Nanobody substitutions against the UPF0125 protein EB048_10525

A glutamine on a target helix sits where two nanobody loops meet: CDR1 packs against it, and both CDR1 and CDR3 reach it through backbone hydrogen bonds. It belongs to the UPF0125 protein EB048_10525, from a Gammaproteobacteria bacterium.

The target: MMRCAFATALVEWQGEIGLELPDGATAAEALQVARSQIEAQLAGQGVMSSKAWLASWEHAPIGIFGEACERDQILRNGDRVELYRPLAVDPKAARRARAKEAQTEKGRNPLTAKPRKR

Our starting nanobody: EVQLVESGGGLVQPGGSLRLSCAASGFTFSHYIMSWVRQAPGKGLEWIGRIWSSGFTEYNPSLQSLVTISRDNSKNTLYLQMNSLRAEDTATYYCARVFSLNNDYDYWGQGTTVTVSS

That glutamine is Gln32, and its helix also presents Glu29, Val33, Arg35, Ser36 and Glu39. Numbering runs sequentially along each chain. Every structure and effect on binding here is computed, not measured. Each mutant is made from, and compared with, the best design so far, which we call the template.

1. In the binder's CDR1, His31 rests against the target's Asp72. Would the nanobody bind better or worse after changing His31 to Arg? Far worse, the prediction says. The mutant cannot be placed reliably on the target, so contacts offer no explanation.

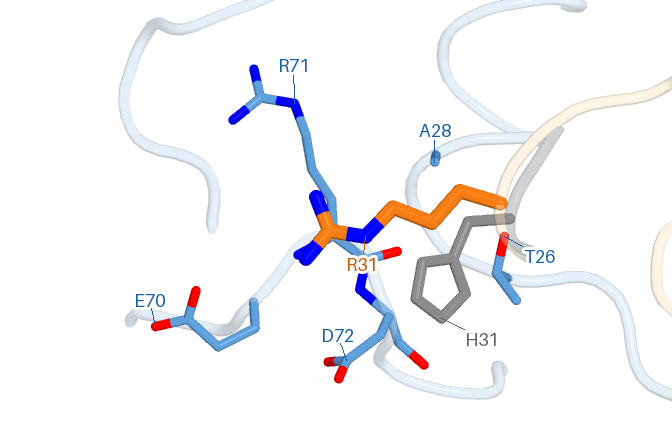
His31 to Arg, overlaid on the template's pose, with the old side chain gray, the new one orange, and target residues including Ala28, Arg71 and Asp72 blue. Here and below, any dashes link polar atoms that lie close in one sampled model; some don't hold up in repeat predictions, and the text doesn't count them.

2. Nearby, the binder's Ile33 touches target Glu29 and Gln32, with a backbone hydrogen bond to the latter. We need something at least as good as the template, so does Ile33 to Leu clear that bar? Yes, it is predicted to surpass it, and becomes the template. Leucine keeps Glu29 and the hydrogen bond. As the pose shifts, binder Leu101 meets target Val33, which may help offset the loss of binder Arg97's salt bridge to Glu58.

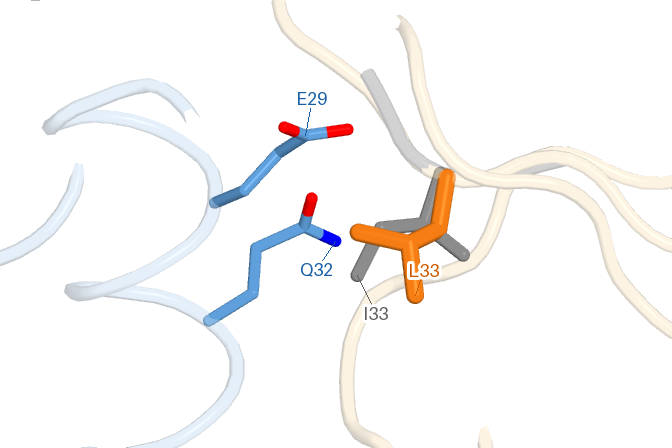
Ile33 to Leu in the new pose, beside target Glu29 and Gln32.

3. Phe56 in CDR2 lies against the target's Pro22. Does Phe56 to Ser gain or lose affinity? It loses a great deal of predicted affinity. Serine still touches the proline, but the binder moves and loses packing on target Ala28 and Gly24. A small hydroxyl side chain probably cannot replace a broad ring against proline.

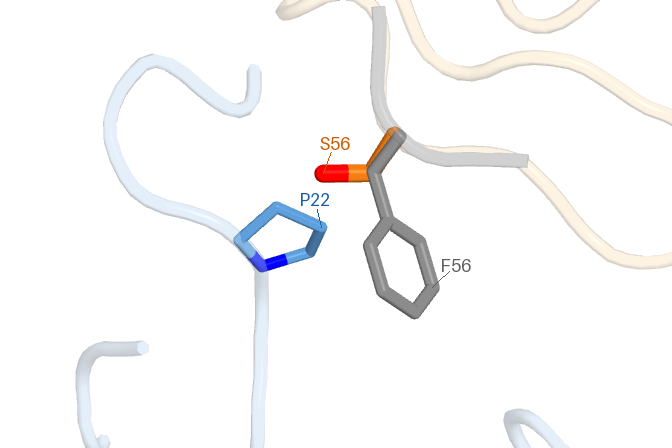
Phe56 to Ser in the new pose, beside target Pro22.

4. Asn103 in CDR3 has no steady partner on the target. Would the nanobody bind more tightly or more weakly after changing Asn103 to Tyr? Much more weakly, as modelled. No dependable pose emerges, and the cause remains unclear.

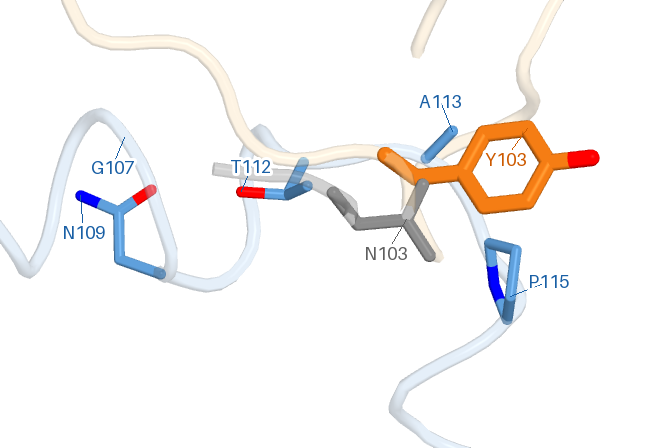
Asn103 to Tyr, with target residues including Asn109, Thr112 and Pro115.

5. Also in CDR3, Phe99 packs against target Arg35 and Leu54, while Tyr107 touches target Gln103. Does Phe99 to Asp, together with Tyr107 to Trp, measure up to the template? No, it is predicted to fall short. Asp99 forms a salt bridge with Arg35 but leaves Leu54, and Trp107 finds no lasting contact. Lost packing may outweigh the new charge pair, though neither substitution is tested alone.

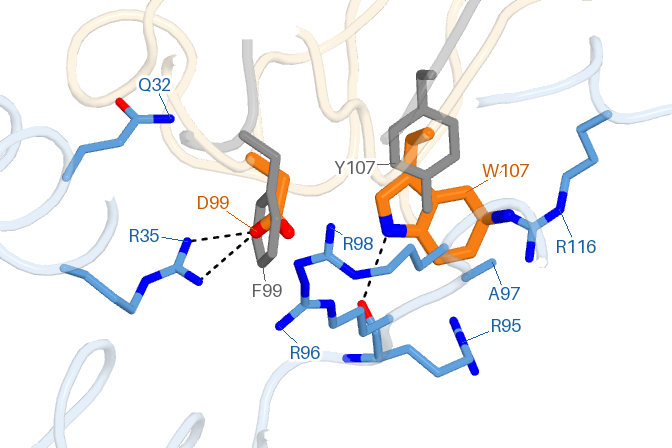
Phe99 to Asp and Tyr107 to Trp, with target residues including Gln32, Arg35 and Arg116.

6. The binder's Leu33 leans on target Glu29, and its Phe99 on Arg35 and Leu54. Is affinity gained or lost with Leu33 to Ile plus Phe99 to Leu? Lost, by prediction. Ile33 adds packing on Gln32, but Leu99 gives up Leu54 and a backbone hydrogen bond to Arg35, and binder Leu101 loses one to Ser36. CDR3 may be loosening, although either substitution could contribute.

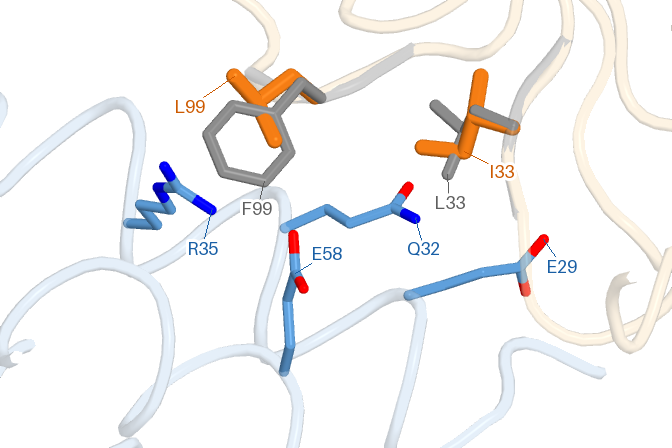
Leu33 to Ile and Phe99 to Leu in the new pose, with target Glu29, Gln32, Arg35 and Glu58.

7. Take the binder's Phe99 alone, still against Arg35 and Leu54. Would the nanobody bind better or worse after Phe99 to Tyr? Better, in the calculation, and this becomes the template. Tyrosine keeps those contacts and adds packing and a hydrogen bond with target Glu39. Its hydroxyl likely gives the carboxylate a partner without sacrificing the ring's fit.

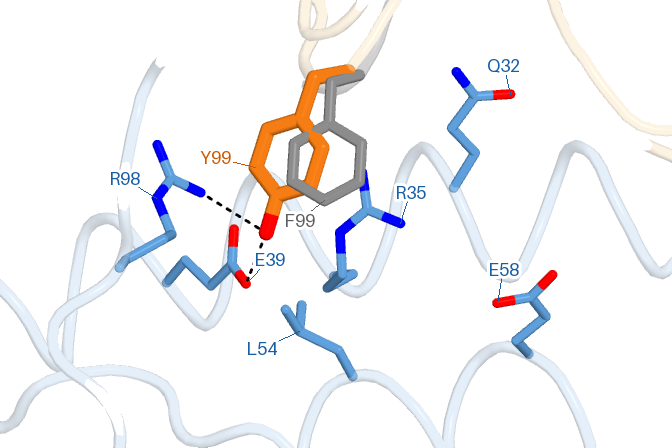
Phe99 to Tyr, with target residues including Arg35, Glu39 and Leu54.

8. Leu101 in CDR3 sits against the target's Val33. Is Leu101 to Asn at least as good as the template? No, it is expected to fall far short. Asparagine hydrogen-bonds to target Ser36 but abandons Val33, and binder Leu33 loses its backbone hydrogen bond to Gln32. A polar amide seems a poor substitute for hydrophobic contact here.

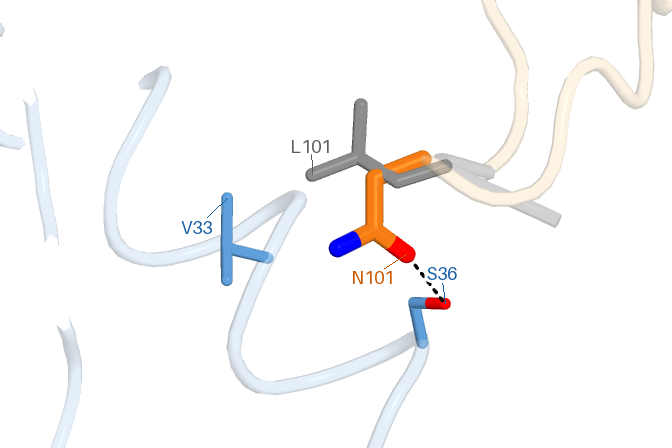
Leu101 to Asn in the new pose, with target Val33 and Ser36.

9. Ser54 in CDR2 nestles against Gly24 in a target loop. Does Ser54 to Arg gain or lose affinity? Neither: predicted affinity is about the same, and the template stays. Arginine reaches target Ile74 instead, perhaps trading one modest contact for another.

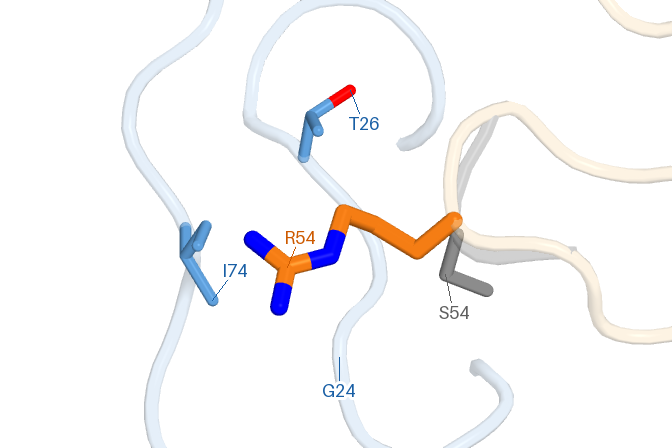
Ser54 to Arg in the new pose, with target Gly24, Thr26 and Ile74.

10. The binder's Phe56 covers target Pro22, and its Tyr99 engages Arg35, Glu39 and Leu54. Would Phe56 to His with Tyr99 to Phe bind better or worse? Far worse, we predict. His56 still meets Pro22, but Phe99 loses Glu39. Mutant 7 suggests that removing the hydroxyl costs something, while histidine's share is unknown.

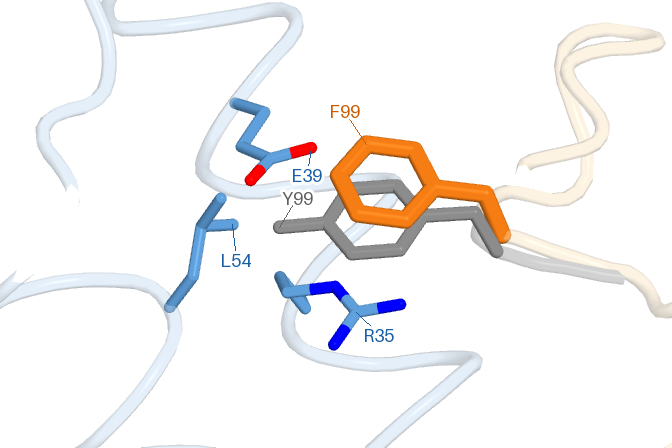
Tyr99 to Phe in the new pose, with target Arg35, Glu39 and Leu54.

11. Stay with the binder's Phe56 on Pro22. Does Phe56 to Tyr meet the template's standard? Yes, it roughly matches it in the prediction, though we keep phenylalanine. Tyrosine also rests on the proline, suggesting that the shared ring does the work.

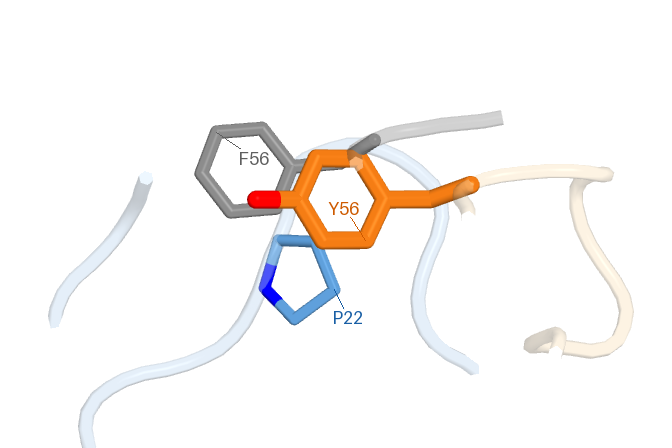
Phe56 to Tyr, beside target Pro22.

12. Return to the binder's Ser54, against Gly24. Does Ser54 to Trp raise or lower affinity? Computed affinity drops sharply, and no trustworthy pose results. Perhaps a rigid indole cannot fit beside this loop, whereas flexible arginine can turn away.

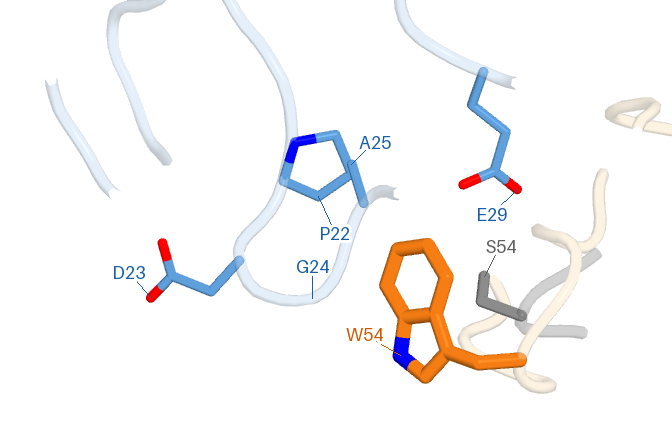
Ser54 to Trp, with target residues including Asp23, Gly24 and Ala25.

13. Tyr105 in CDR3 makes no consistent contact with the target. Does Tyr105 to Leu hold its own against the template? No, its predicted binding is weaker. Leucine finds no steady partner either, so although the pose moves, the contacts do not explain the loss.

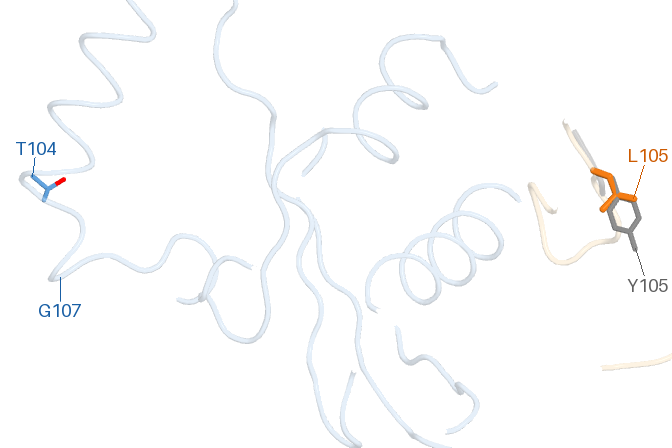
Tyr105 to Leu, with target Thr104 and Gly107.

14. Its binder neighbour Asp104 also lacks a stable contact. Would binding improve or worsen after Asp104 to Leu? It is predicted to worsen greatly. Leucine stays unengaged, while binder Ser100 leaves target Ser36 and Tyr99 gains a hydrogen bond to Arg35. Aspartate might help shape CDR3, but that is conjecture.

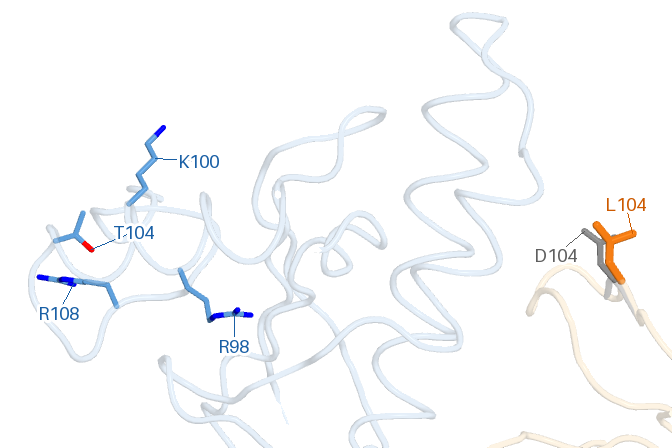
Asp104 to Leu, with target Arg98, Lys100, Thr104 and Arg108.

15. The binder's Tyr99 spans target Arg35, Glu39 and Leu54. Does Tyr99 to Trp gain or lose affinity? It loses heavily, as modelled. Tryptophan keeps Arg35 and Leu54 and hydrogen-bonds to Glu39, but no longer packs against it. The larger ring probably forces a less favorable pose.

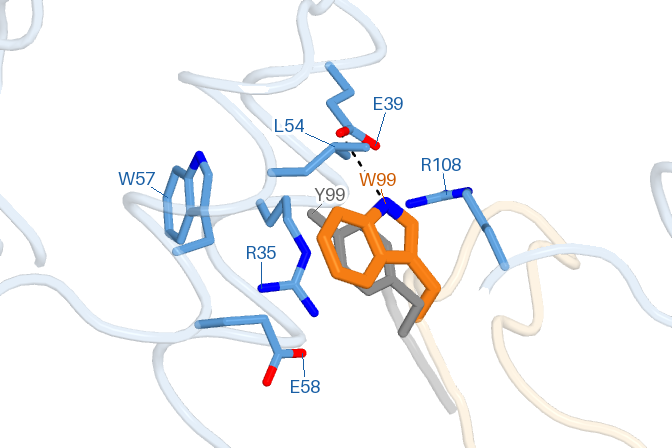
Tyr99 to Trp in the new pose, with target residues including Arg35, Glu39 and Leu54.

16. In the current template, His31 touches the target's Ala28 and Arg71. Does His31 to Asp clear our bar? No, the prediction puts it far below. Aspartate keeps Ala28 but loses Arg71, so an opposite charge apparently does not ensure a salt bridge.

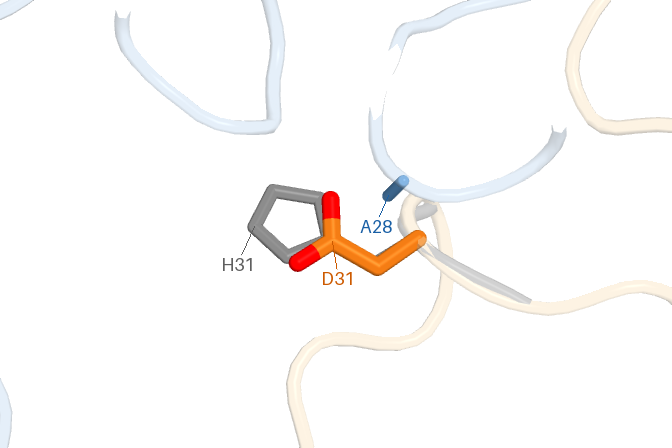
His31 to Asp in the new pose, beside target Ala28.

17. With binder His31 on Ala28 and Arg71, and Leu33 on Glu29, would His31 to Thr plus Leu33 to Ile bind better or worse? Far better, by prediction, and both are carried forward. Thr31 makes a backbone hydrogen bond to target Thr26 and touches Asp72, while Ile33 adds packing on Gln32. Binder Tyr32 settles onto Ala28 and Gln32, and Ser53 gains a hydrogen bond to Glu29. CDR1 seems to sit more snugly, but the credit belongs to the pair, since threonine is never tested alone.

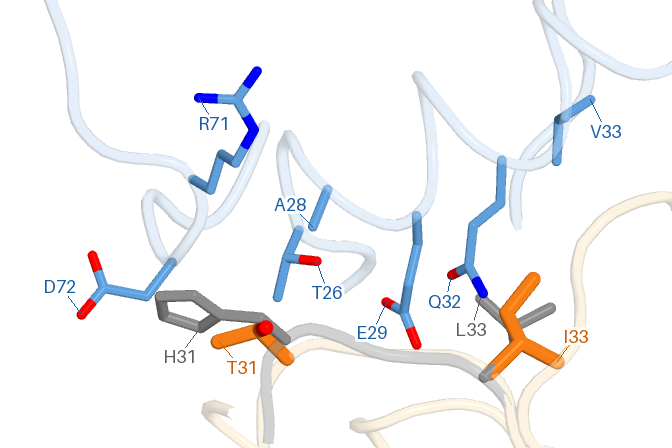
His31 to Thr and Leu33 to Ile in the new pose, with target residues including Thr26, Glu29, Gln32 and Asp72.

Mutant 17 is the best overall, with a confidently modelled interface and far better predicted binding than the start. It differs from the start only by His31 to Thr and Phe99 to Tyr.

Its sequence: EVQLVESGGGLVQPGGSLRLSCAASGFTFSTYIMSWVRQAPGKGLEWIGRIWSSGFTEYNPSLQSLVTISRDNSKNTLYLQMNSLRAEDTATYYCARVYSLNNDYDYWGQGTTVTVSS

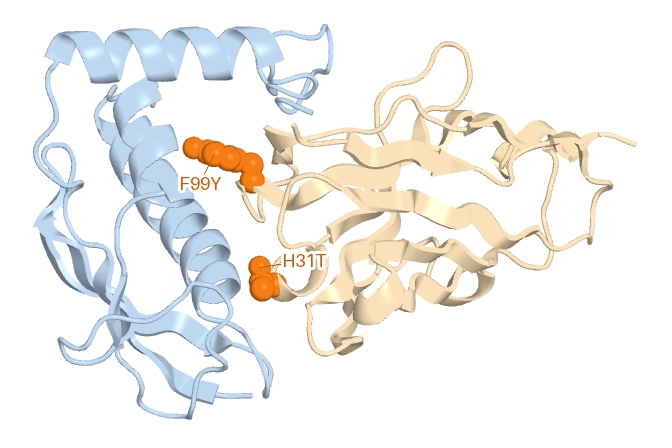
The final complex, with the target pale blue, the binder pale orange, and side chains that differ from the start as orange spheres.

So what does this target want? The predictions favor a binder that grips its helix with all the CDRs. Binder Tyr32, Ile33 and Val98 gather around Gln32, while Trp52 and Ser53 engage Glu29, although of these only position 33 is varied. There, leucine does better alongside His31, yet the best design pairs isoleucine with Thr31.

At binder position 99 they favor tyrosine, which packs on Arg35 and Leu54 and hydrogen-bonds to Glu39. They also favor hydrophobic leucine at 101 against Val33, and phenylalanine or tyrosine at 56 against Pro22. Position 54 accepts small serine or flexible arginine.

They disfavor arginine or aspartate at 31, tryptophan at 54 or 99, serine at 56 and asparagine at 101. They also counsel care at binder positions 103 to 105, where every substitution tried lowers predicted binding, even though the replaced residue has no steady contact in its template.